# Side chain by side chain: a minibinder for a gamma carbonic anhydrase family protein

Our target is a bacterial gamma carbonic anhydrase family protein: MIRTLGDKSPKIDPTAFVSEFAYVVGDVELGPHSSIWPGAIIRADSGKIQIGAGSNVQDNSVLHADADARIGDNVTIGHGVVCHARLIGNGSLIGNGATLNDGVILGESCLVAAGSTIVDNSEFIHKSLIRGTPAKVIGKIRSRHSELMQRAAASYVNRIATYNSSDLGHTSTSVT

Our starting design is a 66-residue minibinder: DEDLIFFQILLQFADPEFRKRFAKVLRKRGQKVDIFSIEAIAETMAKLIETDPSVIKDFIKVLDQQ

Backbone model:
């Protein structure tokens, strides 16, 4: 479902994929080759949510923020993530079941371990390895790690074609 | 070790099919791993990348496959 909220409608790049069972509402921008997977909710009712090129929001994840929010390029947001972050830098990977509270800022190429909880207004510099409840920096992301994270994001870009050819994407006839 | 922690998190993220493909790469490099143990696979990947950094290219190929 892709829906207008008041006078604000999602702007979706023609190459992006939105699952037929995703819900995208309000002032949302989806960049080239971005993808929104089954059960994901992107709700922009308090500000604009921008999702950069090649980024994926996986199954049952929620993106909502109380202000403008930017997800960069080639970001992976895993399954069942609750995200209220202000900024997620390019190439970052958010593990399954993580919670990113209001005002969180992640730099580029950060890795958030599965199930972590990042408390509100936390800021992490680029290439941080982050884990826990509450989450803390536990190490650095090396170039070899960044390469694998980038390829994980690219695998979801490649998956778009399979889902489109199987007619699993949202159609414009669902917009009212 | 940052490699070990990274691979543990990456493998928890991957579905079981990718774990099997990573284990196959390790077996071709002479490593025996329990395909049901994320910890064993991650530990072996971390050790192998330290001693033979070229293996990163094989790990990338796993992620390029569907």
């Amino acid at each position: 479902m892709i829906r207008t909220l008041g006078d604000k409608s999602p702007k979706i790049d023609p190459t992006a994929f939105v699952s037929e069972f995703a819900y995208v509402v309000g002032d949302v921008e989806l960049g080239p080759h971005s993808s929104i997977w089954p059960g994901a909710i992107i709700r922009a009712d308090s500000g604009k949510i921008q999702i950069g090129a090649g980024s994926n929001v996986q199954d049952n994840s929620v993106l909502h923020a109380d202000a403008d929010a930017r997800i960069g390029d080639n970001v992976t947001i895993g399954h069942g993530v609750v995200c209220h972050a202000r900024l997620i830098g390019n190439g970052s990977l958010i593990g399954n079941g993580a919670t990113l509270n209001d005002g969180v800022i992640l730099g580029e190429s950060c890795l958030v371990a599965a199930g972590s909880t990042i408390v509100d207004n936390s800021e992490f510099i680029h290439k941080s390895l982050i884990r826990g409840t509450p989450a803390k920096v536990i190490g650095k992301i090396r170039s070899r790690h960044s390469e694998l994270m980038q390829r994980a994001a690219a695998s979801y870009v490649n998956r778009i074609a399979t889902y489109n050819s199987s007619d699993l994407g949202h159609t414009s006839t669902s917009v009212t | 070790d940052e490699d070990l922690i990274f691979f543990q998190i990456l493998l928890q993220f991957a579905d079981p099919e990718f774990r099997k493909r990573f284990a196959k790469v390790l077996r071709k490099r002479g490593q025996k791993v329990d395909i049901f143990s994320i910890e064993a696979i991650a530990e072996t990947m971390a050790k192998l990348i330290e001693t033979d950094p070229s293996v990163i290219k094989d790990f990338i190929k796993v992620l390029d496959q569907q």

Let's look at the site. The target offers a helical stretch, R144 to R159, where hydrophobic L148 and M149 sit among charged residues, along with neighbouring strands and loops. Binder helix 1 reaches across both regions, while helices 3 and 4 meet the helical stretch.

Every structure and binding outcome here is computed rather than measured. Each mutant makes one substitution in the template, our best binder so far.

## D64E

We begin with D64E: probably a wash for binding. In a binder loop, D64 forms a salt bridge with target R151. Glutamate keeps that bridge and adds packing against the arginine, so either acid seems to serve.

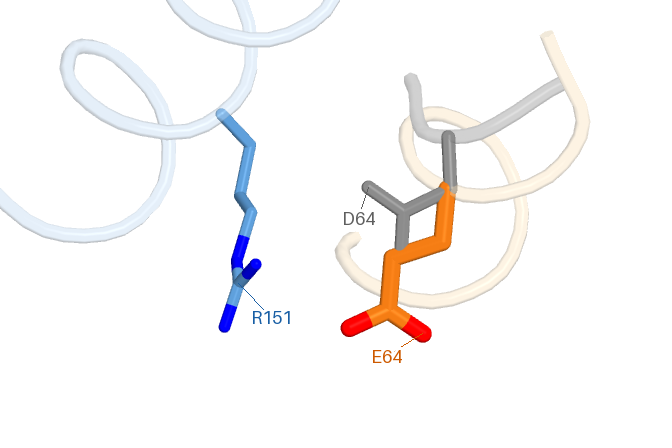
D64E beside target R151, with the old side chain gray, the new one orange and the target residue blue. The close-ups each come from a single predicted structure, whose polar contacts are dashed; a bond that most other predictions lack is treated as absent in the text.

## L63F

For L63F, the prediction is that binding improves. L63, in helix 4, lies against target L148 and R151. Phenylalanine keeps both and reaches target A152, while binder I60 picks up target L148. The larger ring plausibly covers this helix more fully. L63F joins the template.

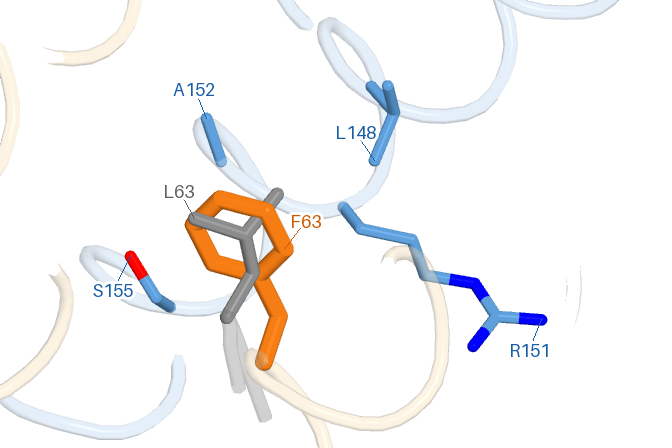
L63F with target L148, R151, A152 and S155.

## I60L

Predicted binding, given I60L, rises. Both isomers sit in helix 4 against target E147, L148 and R151, but with leucine the binder backbone also hydrogen-bonds to R151. Moving the branch away from the backbone may help the helix settle. We carry I60L forward.

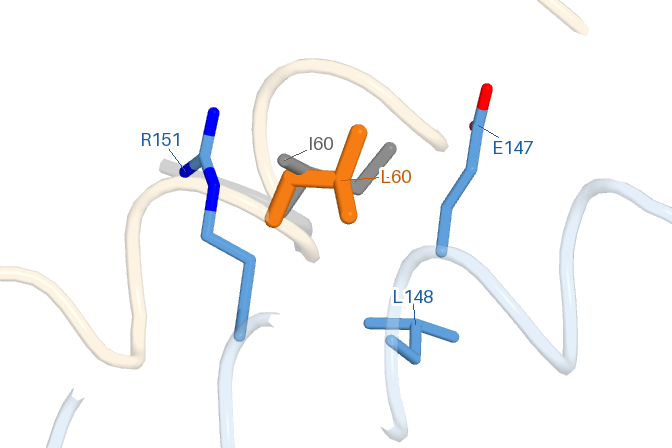
I60L with target E147, L148 and R151.

## I56L

The same swap earlier in helix 4, I56L: probably no real change. Either side chain touches target R144 and L148, so branching appears unimportant here. The template keeps I56.

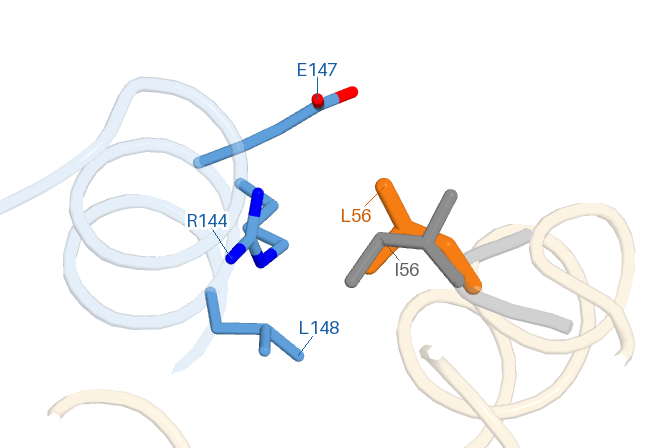
I56L with target R144, E147 and L148.

## E2M

Now to E2M, where predicted binding worsens sharply. Near the start of helix 1, E2 rests against target K140, hydrogen-bonds to its backbone and pairs with target R142. The mutant cannot be placed reliably on the target, so we have no new contacts to read. Losing the carboxylate presumably removes an anchor. E2 stays.

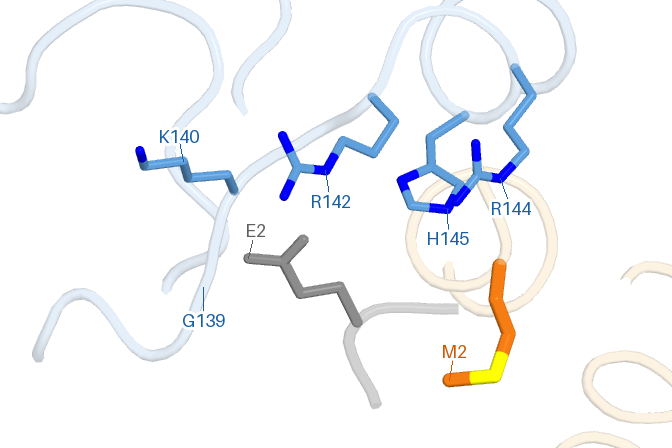
E2M laid onto the template's pose, with target G139, K140, R142, R144 and H145.

## D64W

Modelled binding, with D64W, drops steeply. The loop's salt bridge disappears, and tryptophan only grazes target R151. Binder L60 also loses its backbone hydrogen bond to that arginine, and binder F13 shifts its contacts. Bulk seems a poor replacement for charge, and we keep D64.

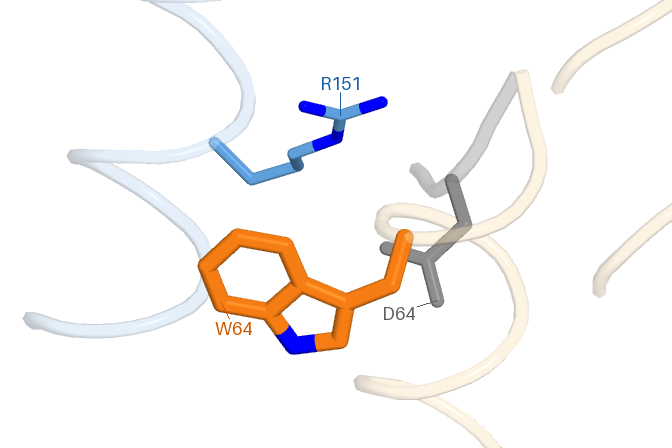
D64W beside target R151, with the old binder laid onto the new pose.

## L60F

Next, L60F: a probable tie. The ring meets the same target residues, E147, L148 and R151, but the backbone hydrogen bond goes, and binder I56 loses target L148. Perhaps the larger surface offsets those losses. L60 remains.

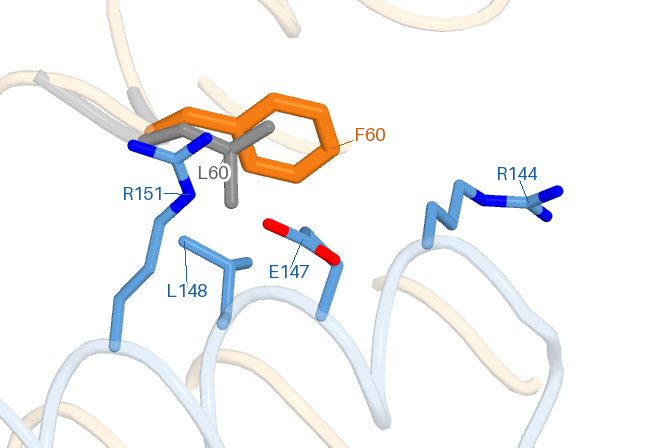
L60F with target R144, E147, L148 and R151.

## D3N

For D3N, the computed consequence is weaker binding. D3, in helix 1, makes a salt bridge to target R144 and a hydrogen bond to target H145. Asparagine, similar in shape but neutral, keeps only the hydrogen bond, which suggests that the charge matters. We retain D3.

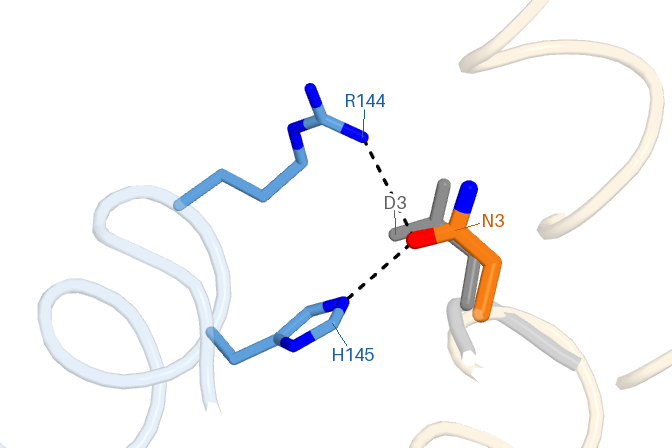
D3N with target R144 and H145.

## F6Y

Expected binding, given F6Y, falls a long way. F6, in helix 1, nestles among target L111, I141, H145, L148 and M149. Tyrosine loses I141, although it hydrogen-bonds to the target backbone at H145 and M149. Accommodating a hydroxyl in this largely hydrophobic pocket may cost more than those bonds repay. F6 stays.

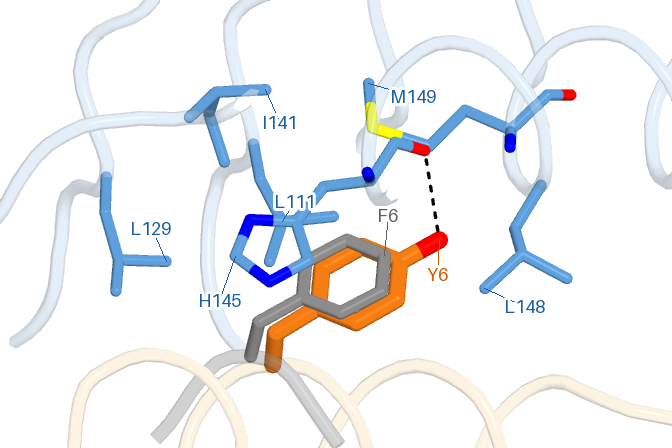
F6Y with target L111, L129, I141, H145, L148 and M149.

## D3A

Then D3A: a probable impairment, and a large one. Alanine gives up both the bridge to target R144 and the hydrogen bond to target H145, which it scarcely reaches. Compare asparagine, which keeps the hydrogen bond and suffers less: both interactions appear to count. The template is unchanged.

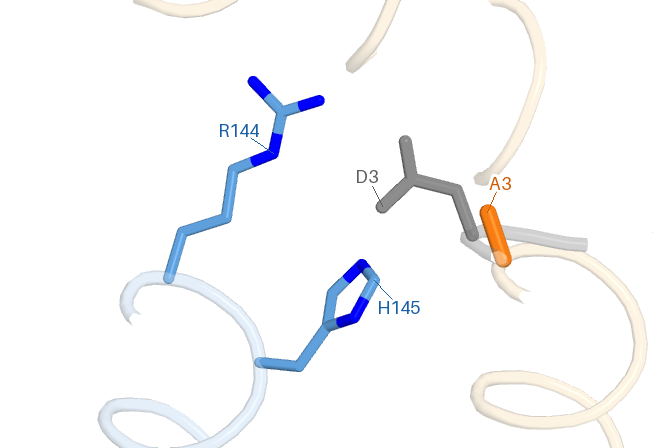
D3A with target R144 and H145.

## D64F

Turning to D64F, we find that predicted binding worsens greatly. Phenylalanine does lie against target R151, but it cannot form the salt bridge. With glutamate tolerated and both aromatics costly, this loop position seems to need negative charge. D64 stays.

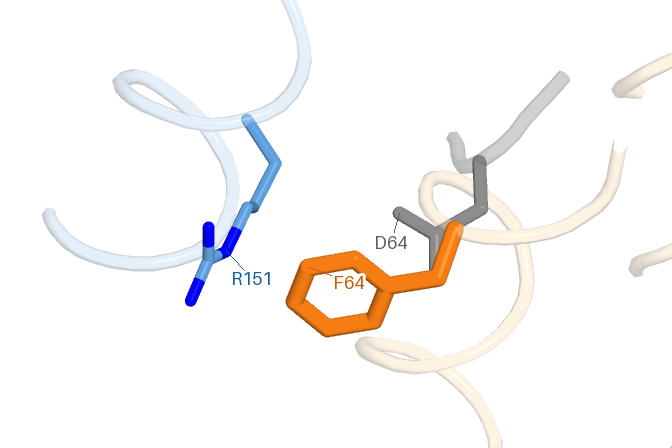
D64F beside target R151.

## F6M

Computed binding, with F6M, plunges. Methionine keeps target L111, H145, L148 and M149 but loses I141. Among other shifts, binder E2 loses its bridge to target R142. A flexible chain may brace helix 1 less well than a flat ring, so we keep F6.

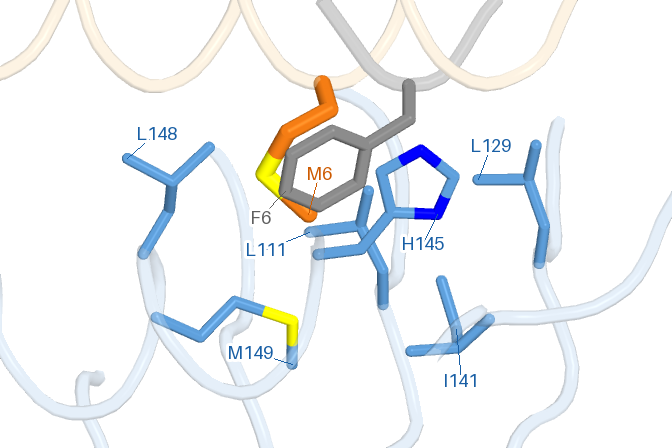
F6M with target L111, L129, I141, H145, L148 and M149.

## I49L

Over in helix 3, I49L: probably a wash. Isoleucine leans on target R144, whereas leucine merely brushes it, so that packing apparently contributes little. I49 remains.

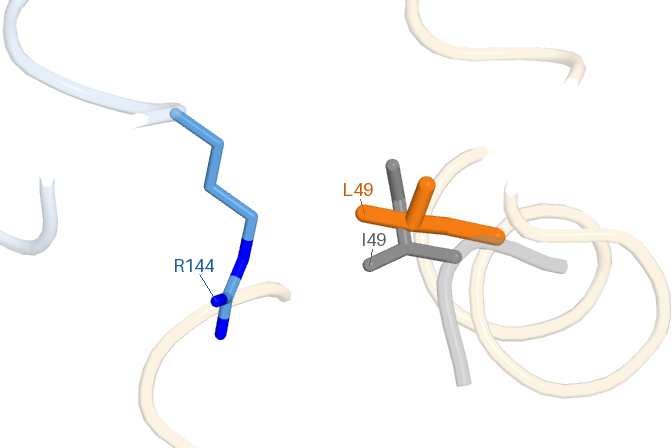
I49L beside target R144.

## F13N

With F13N, the predicted result is better binding. In the template, this helix 1 ring contacts target Q58, T76 and L93. Asparagine instead sits against target G95 and hydrogen-bonds to the backbone of target N96. Elsewhere, binder E2 gains target G139, and binder F63 gains target S155. A small amide may suit the loop's available backbone better than a ring does. F13N enters the template.

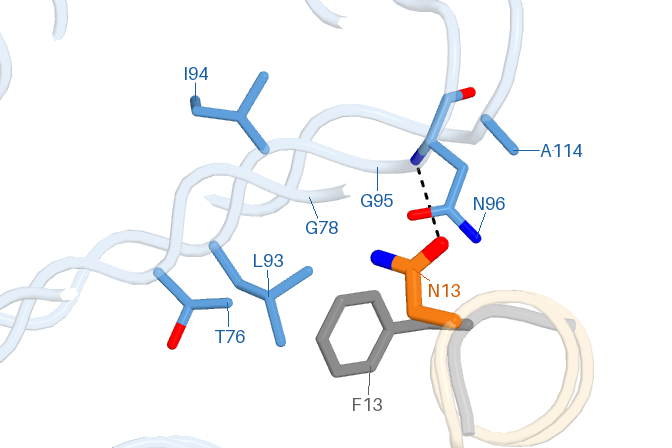
F13N with target T76, G78, L93, I94, G95, N96 and A114.

## I9T

Modelled binding, given I9T, goes up. Both side chains touch target L111 and A113, so the local contacts don't explain it. The changes lie elsewhere in the binder: E2 gains target L129, I5 gains target R131, N13 trades its previous contacts for a hydrogen bond to target Q58, and F63 leaves target S155. The smaller residue may let helix 1 reseat. We adopt I9T.

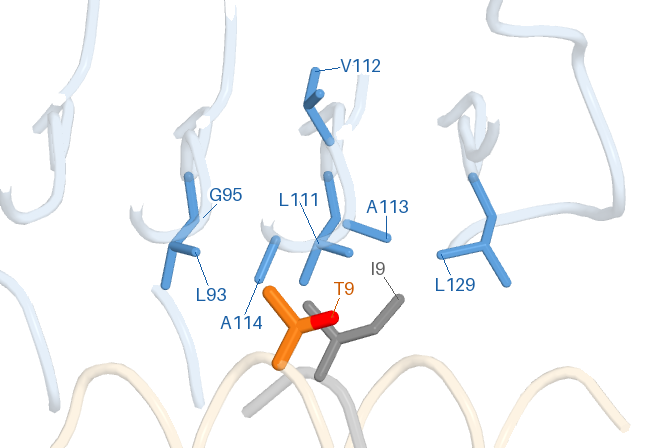
I9T with target L93, G95, L111, V112, A113, A114 and L129.

## F6W

Now F6W: probably a severe loss of binding. Like phenylalanine in this template, tryptophan contacts target L111, H145, L148 and M149, but binder L10 comes away from L148. The bigger ring may prop helix 1 off the surface. F6 stays.

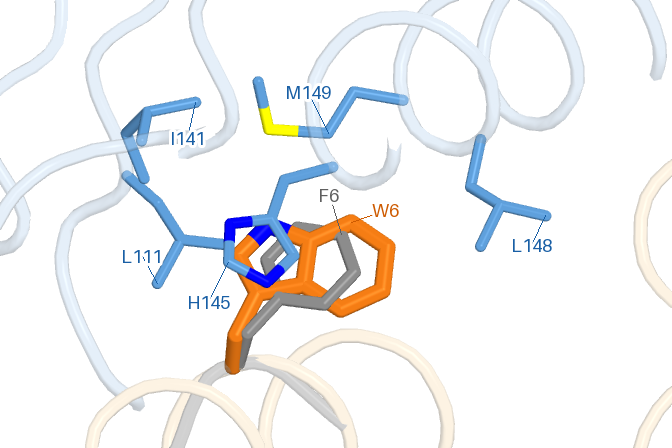
F6W with target L111, I141, H145, L148 and M149.

## I9T/F13N/I60L/L63F

Our best design carries I9T/F13N/I60L/L63F and is predicted to bind far better than the start, with a confidently modelled interface: DEDLIFFQTLLQNADPEFRKRFAKVLRKRGQKVDIFSIEAIAETMAKLIETDPSVIKDFLKVFDQQ

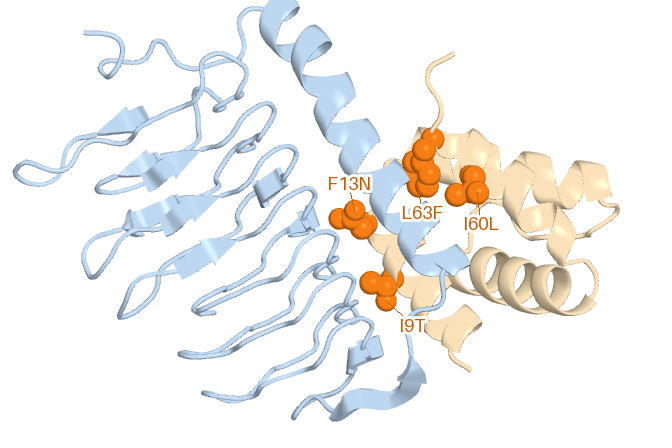
The whole complex, with the target pale blue, the binder pale orange and the I9T/F13N/I60L/L63F side chains as orange spheres.

So what does this target want? The predictions favor acidic binder residues facing its arginines: E2 at R142, D3 at R144, and aspartate or glutamate at position 64 for R151. They also favor phenylalanine at binder position 6, in the pocket lined by target L111, H145, L148 and M149.

Further along helix 1, they favor smaller, polar residues: threonine at 9, against target L111 and A113, and asparagine at 13, which in the best design hydrogen-bonds to target Q58 and N96. On helix 4, they favor hydrophobic cover for the target helix, with phenylalanine at 63 and leucine or phenylalanine at 60. Binder positions 49 and 56 accept isoleucine or leucine.

The things to avoid, by these predictions, are removing the charge at binder position 2, 3 or 64, and replacing binder F6 with something more polar, more flexible or larger, even when the replacement offers new hydrogen bonds.